Scientist: The target is a response regulator transcription factor from Chitinophagaceae.

Target sequence: MKKVMIIEDDEAILDALSIIFTRAGYETSGFINGNFLLEGEFDIPDLFVIDKLLLGVDGLDICKYLKGLPATQHLPIIILSATPYLQEQVKRAGADGYLEKPFSNNNLLQLAEDLLNGTNRPLH

Starting antibody Fv, numbered sequentially along each chain: VH: EVKLEESGGGLVQPGRSMKLSCVASGFLFEFHKMNWVRQSPEKGLEWIAQIKNKYQSLETYYSDSVKGRFTISRDDSKSSVYLQMKNLRSEDMGIYYCTWKALSHSNWGQGTSVTVSS VL: DVVMTQTPLSLPVSLGDQASISCRSSQSLLKSDGKNSLHWYLQKPGQSPKLLIHRASERASGVPDRFSGSGSGTDFTLKISRVEAEDLGVYFCSQTLNNRQTFGGGTKLELK

All structures and binding effects here are predictions from computer-modelled interfaces, not measurements.

What does VH p.Asn53Ser do in CDR-H2?

Colleague: The modelled interface improves, and this mutant becomes the current lead. Both asparagine and serine only graze target Leu38, so direct contact doesn't explain it. Elsewhere, VL Lys31 gains a salt bridge to target Glu41, and VL His39 and Thr96 gain hydrogen bonds to it, while VH Tyr55 loses its hydrogen bond to target Asp61. The benefit may come from a shift in how the antibody sits.

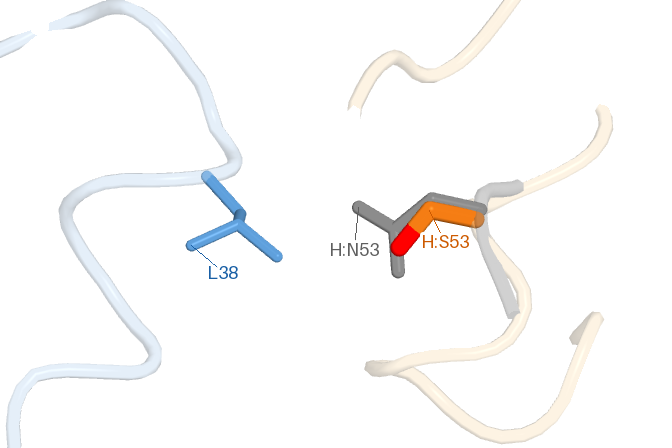
VH p.Asn53Ser beside target Leu38, with the old side chain gray, the new one orange and the target blue. Only one of the repeated predictions is pictured each time, with dashes for its possible hydrogen bonds; the text follows the consensus of the predictions, so the two can differ.

Scientist: What about VH p.His105Tyr, in CDR-H3?

Colleague: It is predicted to be neutral, so histidine stays. Histidine rests against target Pro70, and the larger tyrosine also reaches Ala71, but that extra contact appears to count for little.

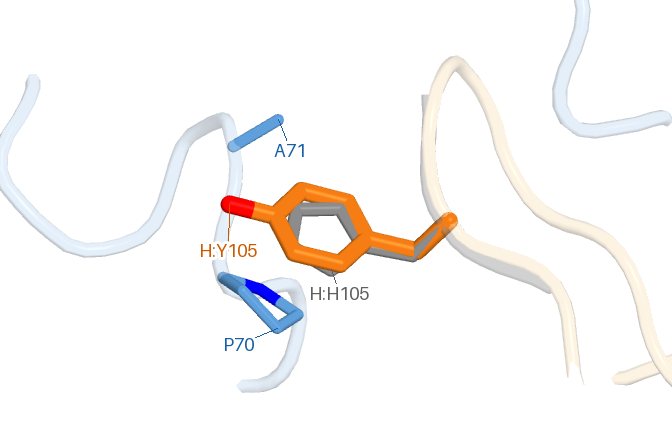
VH p.His105Tyr with target Pro70 and Ala71.

Scientist: And VH p.Ala102Val, in the same loop?

Colleague: Predicted affinity increases, and the replacement is carried forward. Alanine scarcely reaches the target loop residues Gly40 and Leu69, whereas valine packs against both. Its two extra methyl groups probably fill spare room between them, outweighing a lost contact between VH Leu103 and target Ala71.

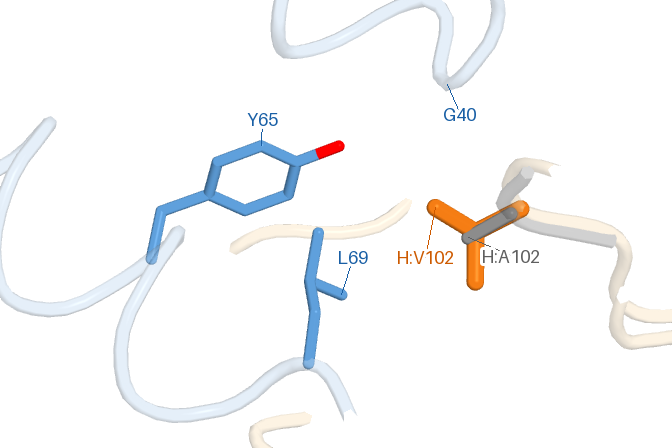
VH p.Ala102Val with target Gly40, Tyr65 and Leu69.

Scientist: How does VL p.Asp33Asn fare in CDR-L1?

Colleague: Predicted affinity is essentially unchanged, and the current lead stands. Aspartate has no stable contact with the target, while asparagine hydrogen bonds to target Asp43. A neutral amide should suit an acidic neighbour, but the bond may do little more than replace one with water.

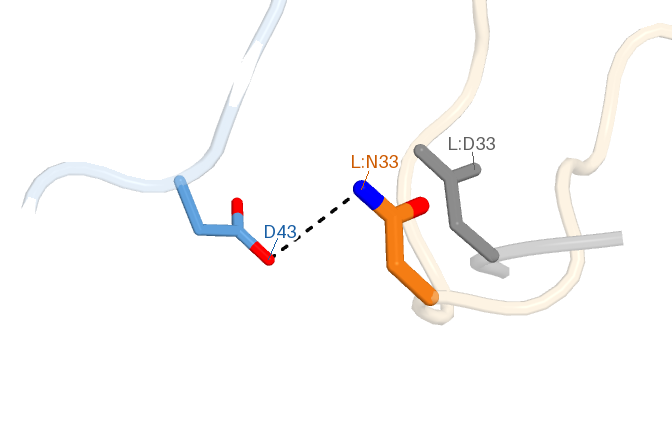
VL p.Asp33Asn with target Asp43.

Scientist: What happens with VL p.Ser37Val, also in CDR-L1?

Colleague: It is predicted to be tolerated, without a gain, so serine remains. Serine just brushes target Glu41, and valine makes no lasting contact. The salt bridge from VL Lys31 to target Glu41 also disappears, suggesting that this pairing is dispensable.

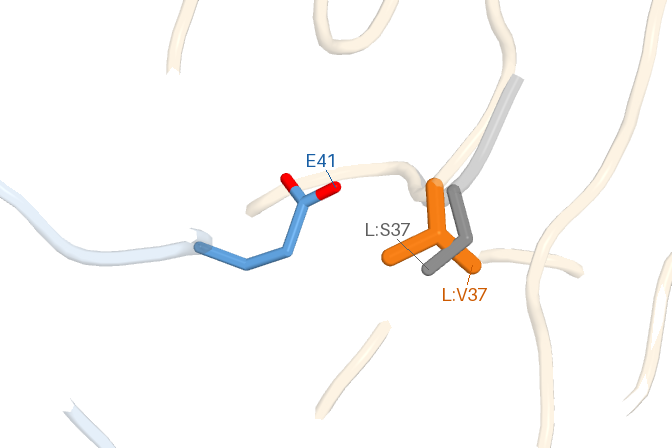
VL p.Ser37Val with target Glu41.

Scientist: Back in CDR-H3, what does VH p.Leu103Arg do?

Colleague: The modelled interface deteriorates, and leucine is retained. Leucine lies against target Gly40, Glu41, Phe42 and Ile44, with a hydrogen bond between its backbone and that of Gly40. Arginine hydrogen bonds to the backbones of Gly40 and Phe42 but packs against only Gly40 and Ile44.

VH Lys33 also loses its packing and backbone hydrogen bond with target Glu39, although VL Arg55 gains a salt bridge to target Glu41. Despite the nearby acids, this partly hydrophobic patch seems to prefer a nonpolar side chain.

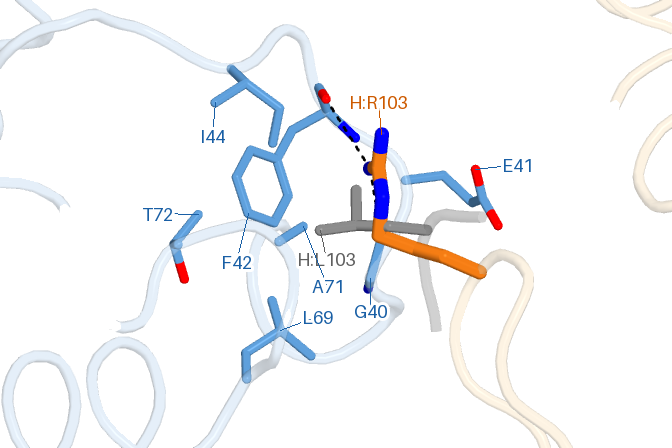
VH p.Leu103Arg with target residues including Gly40, Glu41, Phe42 and Ile44.

Scientist: And VL p.Lys35Leu, in CDR-L1?

Colleague: The prediction is neutral, leaving the current lead in place. Lysine's salt bridge with target Asp43 gives way to leucine packing against the same residue. The charge seems optional here, perhaps because VL Arg55 also pairs with that aspartate.

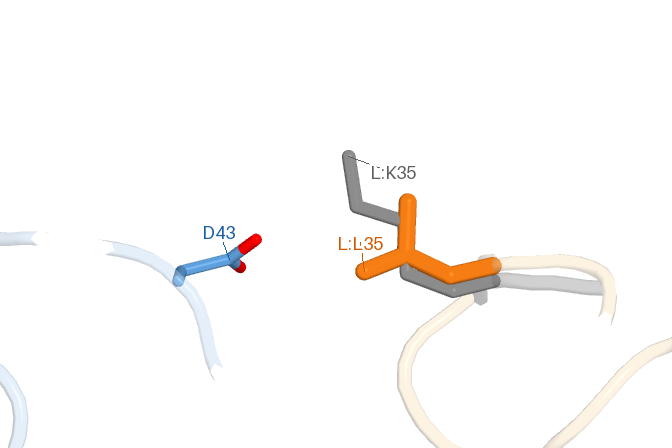
VL p.Lys35Leu with target Asp43.

Scientist: What comes of VH p.Val102Trp, in CDR-H3?

Colleague: Predicted affinity decreases sharply, so valine stays. Tryptophan keeps the contacts with target Gly40 and Leu69, adds Phe42, Tyr65, Ala71 and Thr72, and hydrogen bonds to Tyr65. However, neighbouring VH Lys101 loses its salt bridge to target Glu41. The bulky indole may push the loop out of position. Alanine thus looks too small and tryptophan too large, even though it touches more of the target.

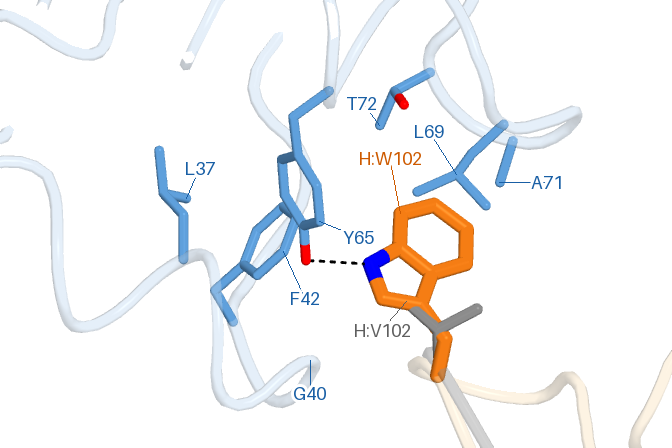
VH p.Val102Trp with target residues including Gly40, Phe42, Tyr65 and Leu69.

Scientist: How about VH p.Phe31His, in CDR-H1?

Colleague: That is predicted to be deleterious, and it is dropped. Phenylalanine spans Asp61, Lys64 and Tyr65 on a target helix, whereas histidine holds only Tyr65. The smaller, more polar ring probably covers this surface less well. Hydrogen bonds appear elsewhere, but VH Lys101 loses its salt bridge to target Glu41, and VH Val102 its packing against target Gly40.

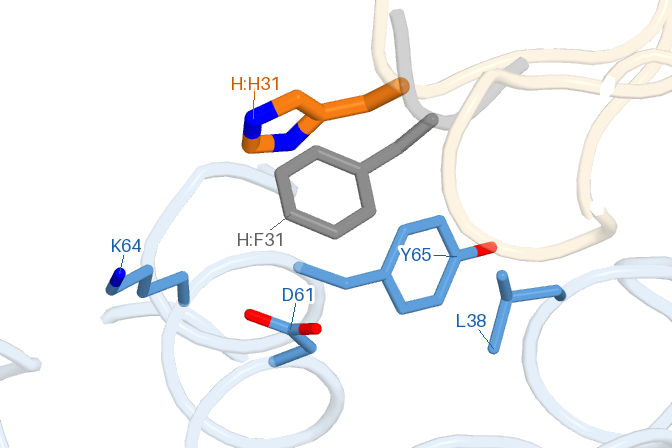
VH p.Phe31His with target Leu38, Asp61, Lys64 and Tyr65.

Scientist: What is the effect of VL p.Arg55Tyr, in CDR-L2?

Colleague: It is predicted to be damaging, so the current lead keeps arginine. Tyrosine leans against target Glu41 but gives up arginine's salt bridge to target Asp43. Glu41 also loses its salt bridge with VH Lys101 and its hydrogen bond with VL Thr96. Aromatic packing seems a poor substitute for the polar network along this acidic loop.

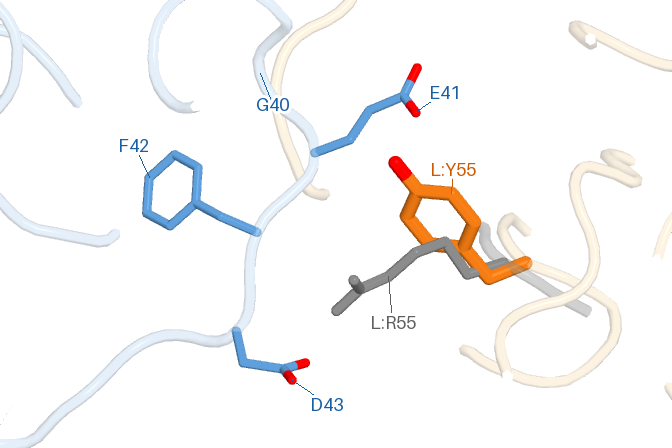
VL p.Arg55Tyr with target Gly40, Glu41, Phe42 and Asp43.

Scientist: And VH p.Gln56Leu, in CDR-H2?

Colleague: It is predicted to be advantageous, and the mutant becomes the current lead. Glutamine touches target Leu38 and hydrogen bonds to Glu39. Leucine forfeits that bond but lies along Asn35, Leu38 and Glu39 on the target helix. New packing also forms between VH Lys52 and target Glu39, and between VH Tyr55 and target Val57. Broader coverage probably outweighs the hydrogen bond, especially as Glu39 still has lysine partners.

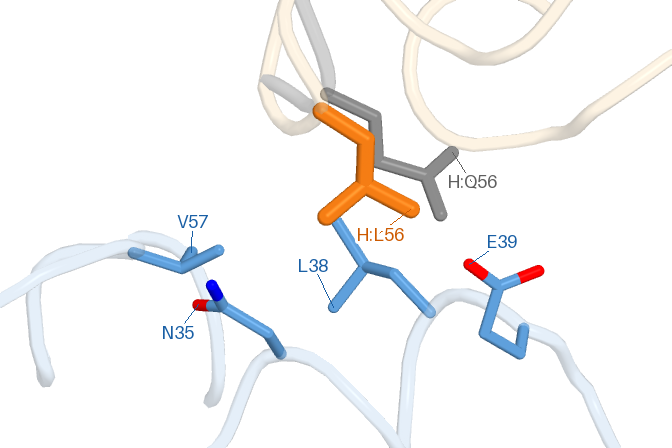
VH p.Gln56Leu with target Asn35, Leu38, Glu39 and Val57.

Scientist: What about its neighbour, VH p.Tyr55His?

Colleague: The modelled interface is about as good as before, and tyrosine is kept. Either ring packs against target Leu38, Val57 and Asp61, which may explain the tolerance. VH Leu56 loses its contact with target Glu39 at no evident cost.

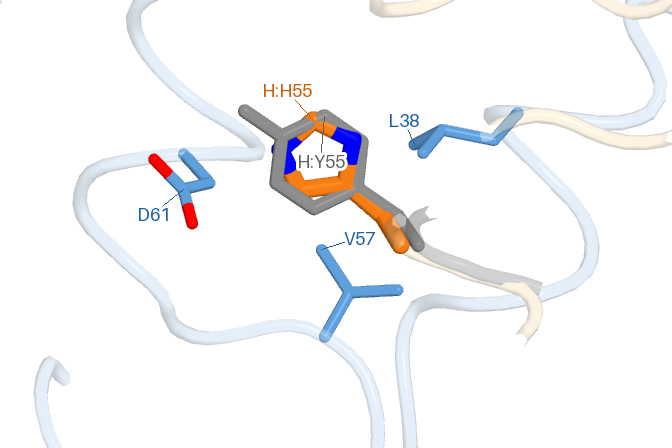
VH p.Tyr55His with target Leu38, Val57 and Asp61.

Scientist: How does VL p.Lys31Arg do in CDR-L1?

Colleague: Predicted affinity holds steady, so the replacement is not adopted. In the current lead, lysine only skims target Glu41, while arginine packs against it and forms a salt bridge. With VH Lys101 already paired to that glutamate, another positive partner may be redundant.

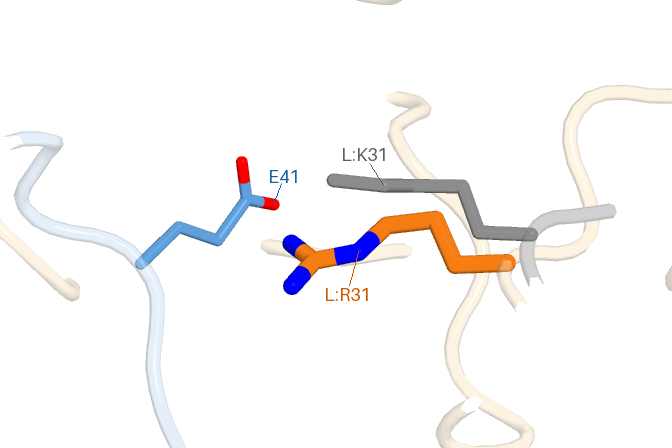
VL p.Lys31Arg with target Glu41.

Scientist: And VL p.Lys31Tyr, at the same position?

Colleague: This too is predicted to be neutral, and lysine stays. Like lysine, tyrosine hardly meets target Glu41, while VL Lys35 gains a salt bridge to target Asp43. Similar results with lysine, arginine and tyrosine suggest that this position contributes little.

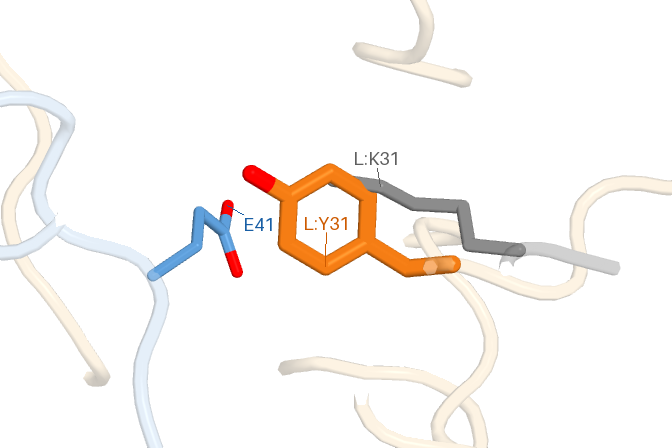
VL p.Lys31Tyr with target Glu41.

Scientist: Which design comes out best overall?

Colleague: The one carrying VH p.Asn53Ser + p.Ala102Val + p.Gln56Leu, with VL unchanged. Its predicted affinity is far higher than that of the starting design, and its interface is modelled with confidence.

Final sequence: VH: EVKLEESGGGLVQPGRSMKLSCVASGFLFEFHKMNWVRQSPEKGLEWIAQIKSKYLSLETYYSDSVKGRFTISRDDSKSSVYLQMKNLRSEDMGIYYCTWKVLSHSNWGQGTSVTVSS VL: DVVMTQTPLSLPVSLGDQASISCRSSQSLLKSDGKNSLHWYLQKPGQSPKLLIHRASERASGVPDRFSGSGSGTDFTLKISRVEAEDLGVYFCSQTLNNRQTFGGGTKLELK

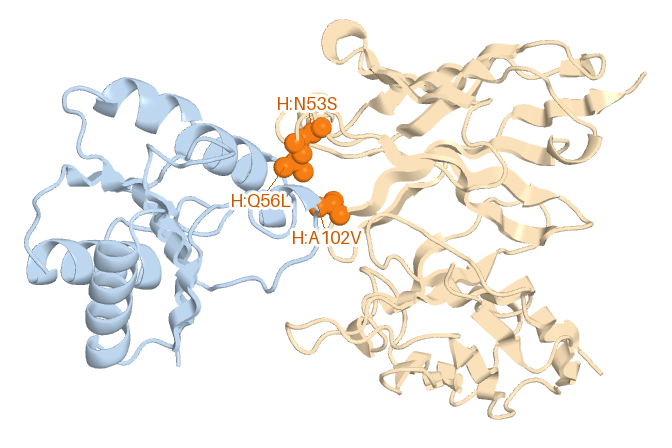
The whole final complex, with the target pale blue, the antibody pale orange and the side chains of VH p.Asn53Ser + p.Ala102Val + p.Gln56Leu as orange spheres.

Scientist: So what does this target want from a binder?

Colleague: The predictions favor well-fitted nonpolar side chains alongside specific positive charges. In CDR-H3, that means a compact valine at VH 102 against target Gly40 and Leu69, and leucine at VH 103 along the target loop from Gly40 to Ile44. On the helices, they favor phenylalanine at VH 31 across target Asp61, Lys64 and Tyr65, and leucine at VH 56 over target Asn35, Leu38 and Glu39. Tyrosine or histidine serves at VH 55, and serine is preferred to asparagine at VH 53, probably for indirect reasons.

The target's acids are met by VH Lys33 and Lys52 at Glu39, VH Lys101 at Glu41, and VL Arg55 at Asp43. Only the arginine is probed directly, though the VH Lys101 bridge vanishes in several of the poorer mutants.

The predictions argue against tryptophan's bulk at VH 102, arginine at VH 103, histidine at VH 31 and trading the VL Arg55 charge for tyrosine. The CDR-L1 replacements make little difference, even when they add a hydrogen bond or salt bridge, so a good fit at the central positions appears to matter more than extra contacts.